The target was a HicA-family toxin from Massilia, the toxic half of a bacterial addiction module, and the sequence used may cover just one domain of it.

Target sequence: MPRRRVDVEKGLLKKGFRRREGDHHYYNYFNTQGKKTAVFTKTSHSHTEISASVISLMAKQCKLSRQTFDMLVDCPLSQQEYETLLILGGHVSPVTPGE

Its site combined helical residues, including T68, M71, E81, L85 and L88, with loop residues, including K63 to S65, P76 and H91. The binder was a nanobody.

Starting sequence: QVQLVESGGGLVQAGGSLRLSCAASGFTLDTSLLYWYRQAPGKEREWVAAIWHDDVNTRYADSVKGRFTISRDNAKNTVYLQMNSLKPEDTAVYYCNVLHLDASGIADTYWGQGTQVTVSA

Predicted structure:
């Protein structure tokens, strides 16, 4: 099922992703300590909706199934919970307080 | 094969208590995030409680804080929702929801069938 691009983008921005401009809108995940991680996804400049297939690709880039990605975008999956999944999955290093 | 089975629902008078169980098979819960949701007739499904893989970090919806407690027993591969001081507005189908990492580290989501809780005045 396609979704409005702005809704997906707003959801990512609430969950620790930060936008960077290039040939696409890039969204890099920054951990709960503000450190940039290797996890990122992107959206196009030109479309108001994101197709179901593109959302599935974005979800995989975020290390999530499509259904779990929708939980990230829409709640209740919080940034801290998402970060825990990334750490347990081996995609992000554990956060060390005060570093 | 992944399965989640809820149990423990029923009819209870206001002020009463129930304990719901969600038993998992086909995977282990020790690396999973678990949620309870509920859906009252004619309403959208709403989040109730969450427990992290470490059993220490829990979160609750404001409407249930102080009354409901989520816990897990990894040896039994089961999650519990202890519901105390029940009110008629807690009447709903309660669903167990699990986020689990596959072999590639991708988080996937699974739902149980739901268990009915009815709280009479």
């Amino acid at each position: 099922m396609p979704r409005r691009r702005v809704d997906v983008e707003k959801g990512l921005l609430k969950k620790g992703f930060r936008r960077r401009e290039g040939d696409h809108h890039y969204y890099n995940y920054f951990n709960t300590q503000g450190k940039k991680t290797a996890v990122f996804t992107k959206t196009s400049h030109s479309h108001t909706e994101i197709s179901a297939s593109v959302i599935s690709l974005m979800a995989k880039q975020c290390k999530l199934s499509r259904q779990t990605f929708d939980m990230l975008v829409d709640c209740p999956l919080s940034q801290q919970e998402y970060e825990t999944l990334l750490i347990l999955g081996g995609h992000v290093s554990p956060v060390t307080p005060g570093e | 094969q992944v399965q989640l089975v809820e149990s423990g629902g029923g009819l209870v008078q206001a002020g009463g208590s129930l304990r719901l169980s969600c038993a998992a098979s086909g995977f282990t819960l020790d690396t999973s995030l678990l949620y309870w949701y509920r859906q009252a007739p004619g309403k959208e499904r709403e989040w109730v409680a969450a427990i992290w893989h470490d059993d220490v970090n829990t979160r609750y919806a404001d409407s249930v804080k102080g009354r409901f407690t989520i816990s897990r027993d990894n040896a039994k591969n089961t999650v519990y929702l202890q519901m105390n001081s029940l009110k008629p507005e807690d009447t709903a189908v309660y669903y167990c929801n699990v986020l689990h990492l596959d072999a590639s580290g991708i988080a996937d989501t699974y739902w149980g069938q739901g268990t009915q809780v009815t709280v009479s005045a």

Numbering runs sequentially along each chain, without an antibody scheme. In what follows, residues numbered 60 to 91 are the target's and all others are the binder's. Every structure, and every verdict on whether binding rose, fell or held, was computed rather than measured.

## L33Q and L101D

Once L33Q and L101D were made, the binder was predicted to grip far more loosely than the starting design. L33, in CDR1, had rested against the target's E81 and L85, and L101, in CDR3, against L85, L88 and G89. The variant could not be placed reliably. Polar groups probably suited this leucine-rich surface poorly, though neither change was tested alone.

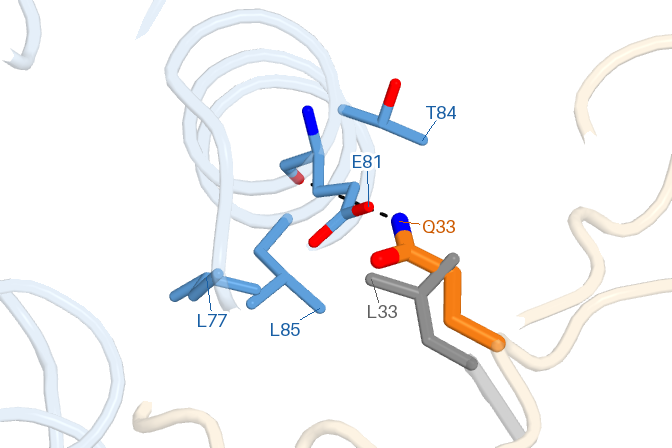
Close-up of L33Q near target L77, E81, T84 and L85, with the old side chain gray, the new one orange and target residues blue. The close-ups each come from a single predicted structure, whose polar contacts are dashed; the text goes by what most predictions agree on, which may be fewer bonds.

## W52I

Next came W52I, in CDR2, which in the prediction far outperformed the starting design. Tryptophan had touched the target's Q80 and hydrogen-bonded to E81. Isoleucine merely leaned on E81, and the binder's H53 lost T84 and L88. These losses do not explain the gain, though the bulky tryptophan may have fitted awkwardly. This became the best design so far.

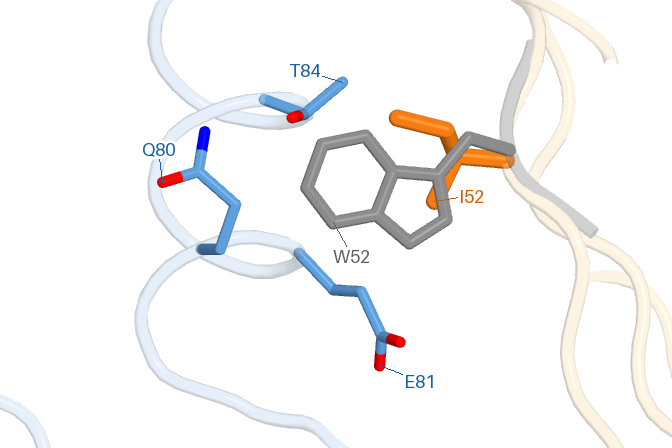
W52I beside target Q80, E81 and T84.

## Y35R and L101I

Against the target, the variant with Y35R and L101I was computed to perform worse than the best design so far. Y35, in CDR1, had lain against M71 and P76 and hydrogen-bonded to E81. Arginine gave up that nonpolar packing for a salt bridge to E81 and a bond to P76's backbone, just the interactions that the binder's R59 now lost. One arginine seemingly displaced another. Meanwhile, I101 traded G89 for L85. Neither change was kept.

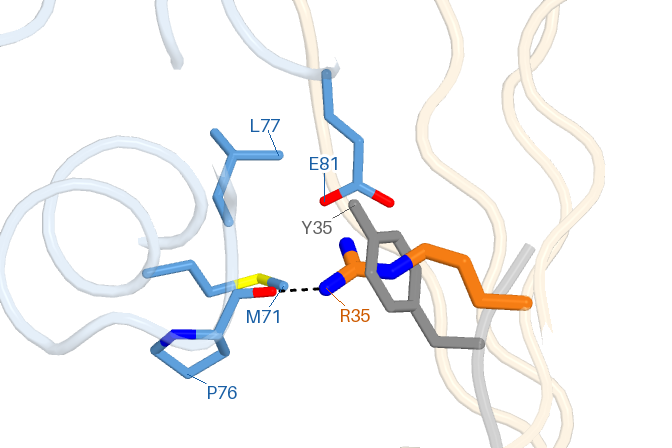
Y35R among target M71, P76, L77 and E81.

## T31E and Y35W

For the variant with T31E and Y35W, expected binding was far weaker, and no trustworthy pose emerged. T31, in CDR1, had only grazed the target's L88, whereas Y35 had fitted among M71, P76 and E81. Tryptophan may have been too large there, or the new charge may have been unwelcome.

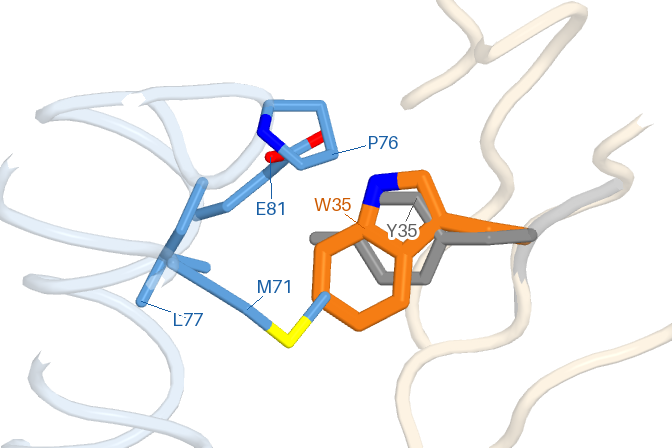
Y35W with target M71, P76, L77 and E81.

## D108N

With D108N, the modelled binder gripped about as well as the best design so far. This CDR3 aspartate had hydrogen-bonded to the target's S65. Asparagine only brushed S65 and T68, while the binder's T109 gained a bond to T68, perhaps compensating. The change was not carried forward.

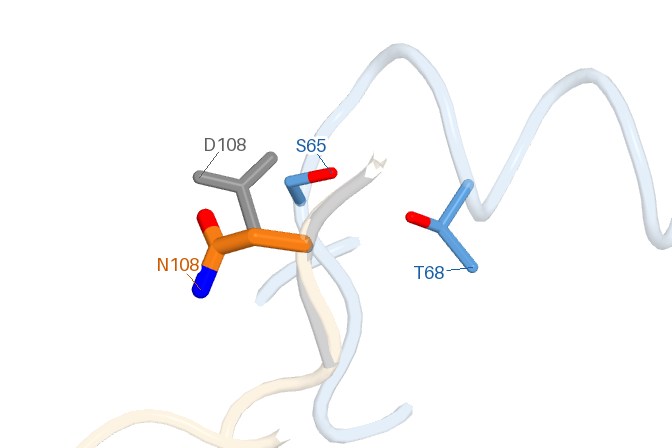
D108N next to target S65 and T68.

## I52Y and L101P

With I52Y and L101P together, predicted engagement with the target intensified. Tyrosine recovered the Q80 contact and E81 hydrogen bond with a smaller ring than tryptophan's. Proline kept leucine's contacts with L88 and G89, and may have stiffened CDR3. The binder's H53 regained T84 and L88, and Y35 reached L77, although L99 lost T68 and A107 lost a bond to S65. The credit could not be divided, and the pair entered the new best design so far.

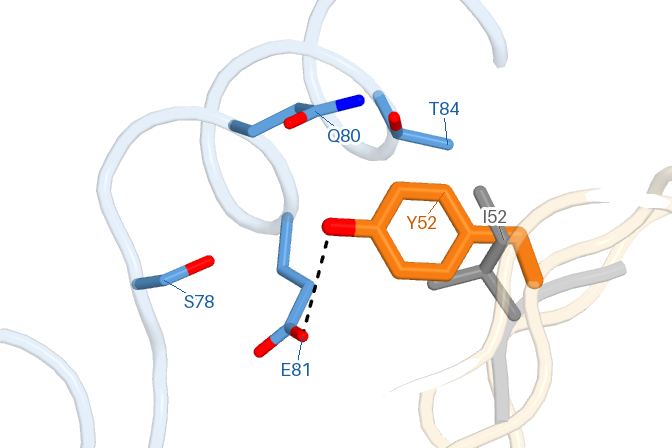
I52Y alongside target S78, Q80, E81 and T84.

## L33F

Once L33F was made, the computed grip was far looser. Leucine had been touching only the target's E81, and phenylalanine added T84 and L85. But the binder's Y35 lost L77 and H53 lost L88. Despite some gains along CDR3, the larger ring may have disturbed its neighbors' fit.

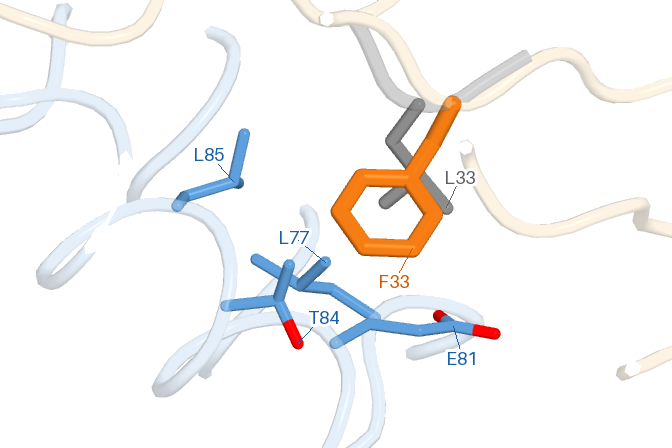
L33F near target L77, E81, T84 and L85.

## D108N on the Y52 and P101 design

This variant carried D108N, and it matched the best design so far in predicted binding. Again the side chain's hydrogen bond to S65 disappeared, while the binder's A107 bonded to S65 and T109 to T68. The negative charge appeared dispensable, but with nothing gained, aspartate stayed.

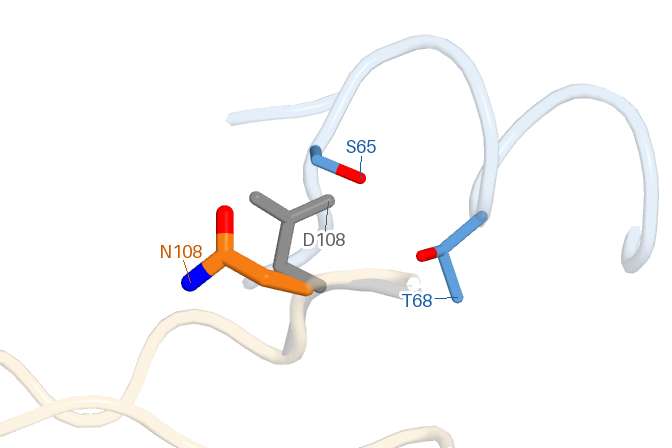
D108N facing target S65 and T68.

## L33K and G105S

The variant with L33K and G105S performed far worse in the calculation, and its placement was uncertain. L33 had sat against the target's E81, so lysine might have offered a salt bridge, but there was no sign of a benefit. G105, in CDR3, had bonded to H91 through its backbone, which might need glycine's flexibility. Either change could have been responsible.

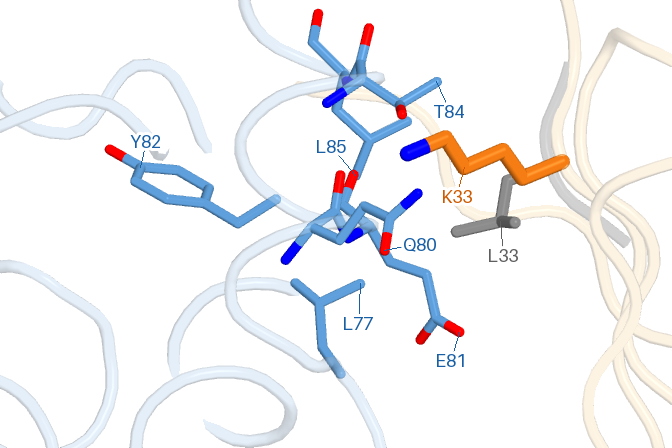
L33K, with the variant laid onto the earlier design's pose, among target L77, Q80, E81, Y82, T84 and L85.

## D108T and T109L

For D108T with T109L, expected binding was far weaker. Threonine at 108 lost the S65 hydrogen bond, and leucine at 109 lay against M71 where threonine had met Q67. Farther away, the binder's Y37 lost P76, Y35 lost L77 and H53 lost T84. Since asparagine had shed the same S65 bond harmlessly, suspicion fell more on T109L, without proof.

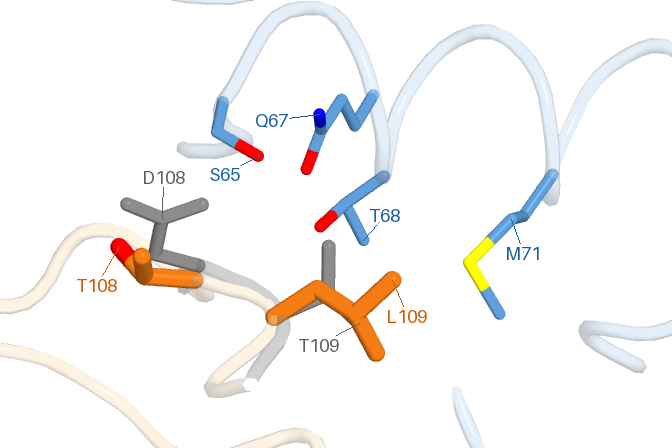
T109L and D108T with target S65, Q67, T68 and M71.

## I106W

With I106W, the binder was predicted to grip far worse. This CDR3 isoleucine had nestled against the target's K63 and L64. Tryptophan kept K63 but exchanged L64 for K60, and the binder's Y35 lost L77. The large ring probably could not settle against the leucine as a compact side chain could.

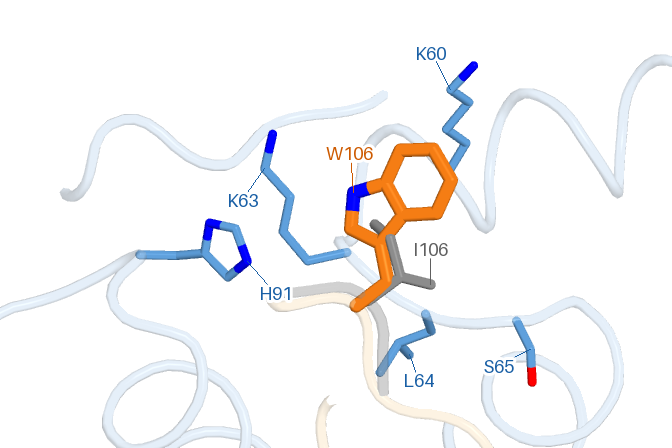
I106W near target K60, K63, L64, S65 and H91.

## Y52V and P101L

With Y52V and P101L, modelled engagement faded. Valine hardly reached the target's E81, giving up both the hydrogen bond and Q80, while leucine covered L88 and G89 just as proline had. The binder's H53 also lost T84. This largely reversed the earlier pair of changes, supporting that combination without separating its members.

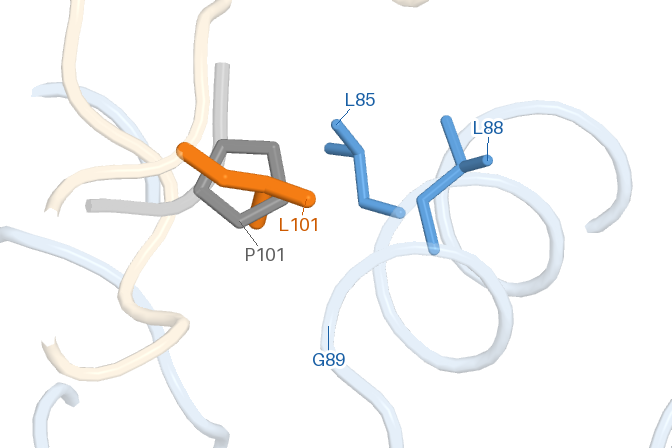
P101L against target L85, L88 and G89.

## L99Y

Once L99Y was made, the predicted grip loosened sharply. L99, in CDR3, had lain against the target's M71 and L85. Tyrosine kept both and added T68 and L77, but the binder's Y35 lost M71, P76 and L77. The new ring apparently crowded Y35 out of its hydrophobic seat.

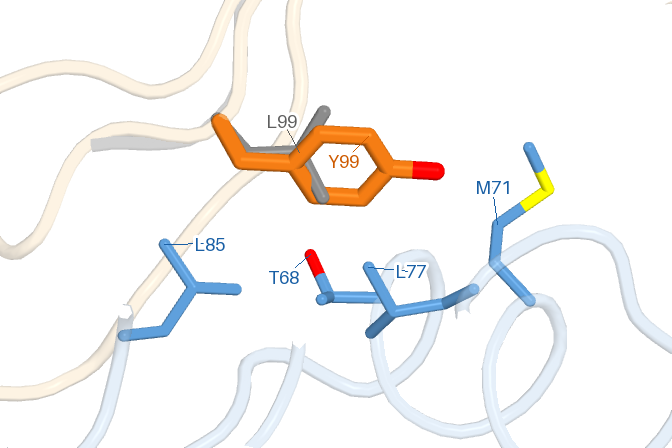
L99Y among target T68, M71, L77 and L85.

## P101E and G105D

The next variant carried P101E and G105D, and it fell far short of the best design so far in computed binding. Glutamate kept the target's G89 but lost L88. Aspartate preserved the backbone bond to H91 and also leaned on that residue. A charge beside L88 was a plausible cost, as in the earlier L101D variant, but neither acid at 101 was tested alone.

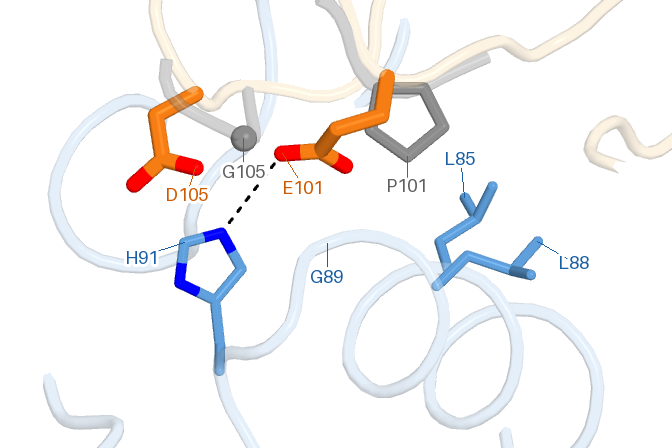
P101E and G105D beside target L85, L88, G89 and H91.

## D108H

Against the target, the D108H variant was predicted to perform on par with the best design so far. Histidine touched S65 without aspartate's hydrogen bond, while the binder's A107 bonded to S65, T109 bonded to T68 and Y52 reached T84. The position again looked tolerant, and aspartate was retained.

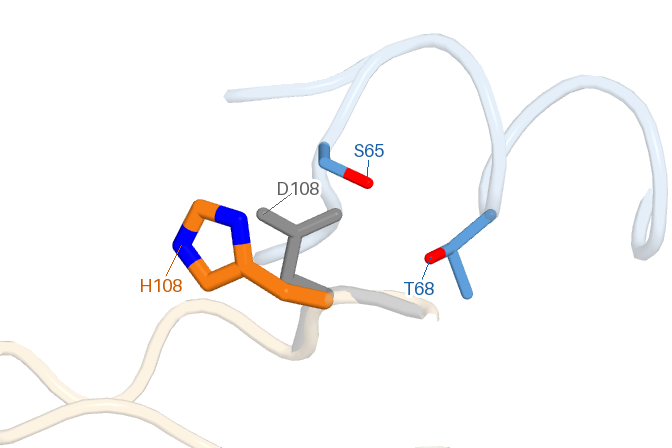
D108H near target S65 and T68.

## Y52R and A107H

For Y52R with A107H, expected binding was far weaker. Arginine lost Q80 and hydrogen-bonded to T84 instead of E81, forming no salt bridge. Histidine kept alanine's backbone bonds in CDR3 and added a bond to the backbone of L85, but the binder's P101 lost L88 and G89. Histidine's bulk may have lifted that part of the loop, though the arginine could also have contributed.

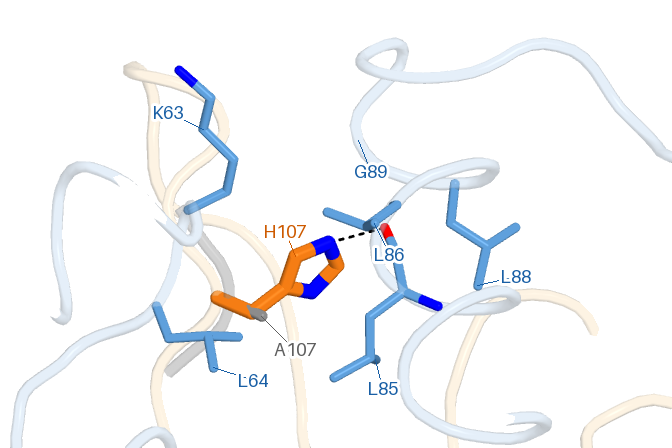
A107H among target K63, L64, L85, L86, L88 and G89.

## Y35R

With Y35R alone, the modelled binder gripped worse. Arginine again formed a salt bridge with E81 and bonded to P76's backbone, but gave up the ring's packing against M71, P76 and L77. The binder's framework residues Y37 and W47 lost P76 too, and Y52 lost its bond to E81. The salt bridge seemingly could not repay those losses.

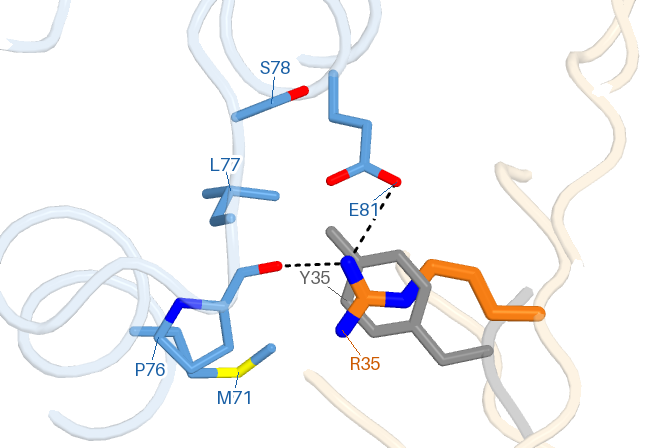
Y35R beside target M71, P76, L77, S78 and E81.

## T31E and I106A

With T31E and I106A, predicted engagement dropped steeply. Glutamate, like threonine, only skimmed the target's L88. Alanine still touched K63 and L64, but presumably buried much less surface, and the binder's Y35 lost L77 and H53 lost T84. T31E had appeared in another much weaker variant, so I106A could not take the blame alone.

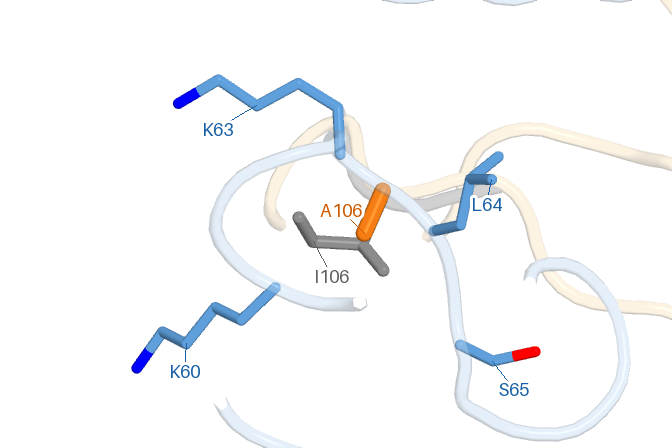
I106A near target K60, K63, L64 and S65.

## What this target wants

The best design overall differed from the start by W52Y and L101P. It was predicted to bind far better, with a confidently modelled interface.

Final sequence: QVQLVESGGGLVQAGGSLRLSCAASGFTLDTSLLYWYRQAPGKEREWVAAIYHDDVNTRYADSVKGRFTISRDNAKNTVYLQMNSLKPEDTAVYYCNVLHPDASGIADTYWGQGTQVTVSA

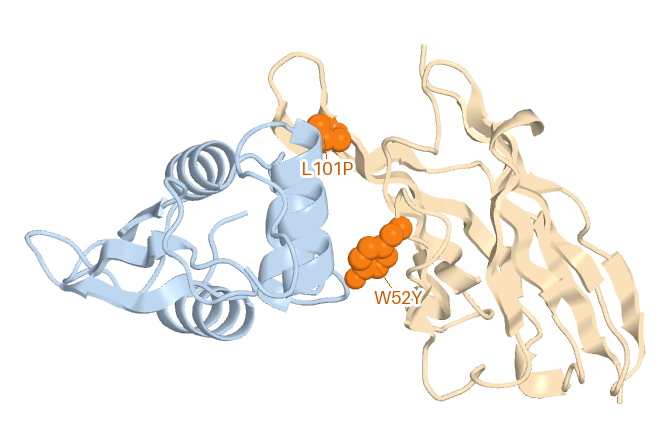
The whole final complex, with the target pale blue, the binder pale orange and the side chains that differ from the start as orange spheres.

The predictions favored tyrosine at binder position 35, covering the target's M71, P76 and L77 while hydrogen-bonding to E81. Y37 and W47 flanked P76, R59 supplied a salt bridge to E81, and H53 met T84 and L88, although those four were never varied. Tyrosine at 52 did best in partnership with proline at 101, and isoleucine at 52 was clearly preferred to tryptophan.

Elsewhere, the predictions favored medium-sized aliphatic side chains: leucine at 33 and 99, and isoleucine at 106. G105 and A107 held the target through backbone bonds and are safest left small, though they were only changed in pairs. Position 108 accepted aspartate, asparagine or histidine.

The predictions argued against large rings at 33, 99 and 106, even where they touched more of the target, and against arginine at 35. Less certainly, they disfavored polar residues at 33, acids at 31 and 101, and leucine at 109. Above all, they favored side chains that fitted without displacing their neighbors.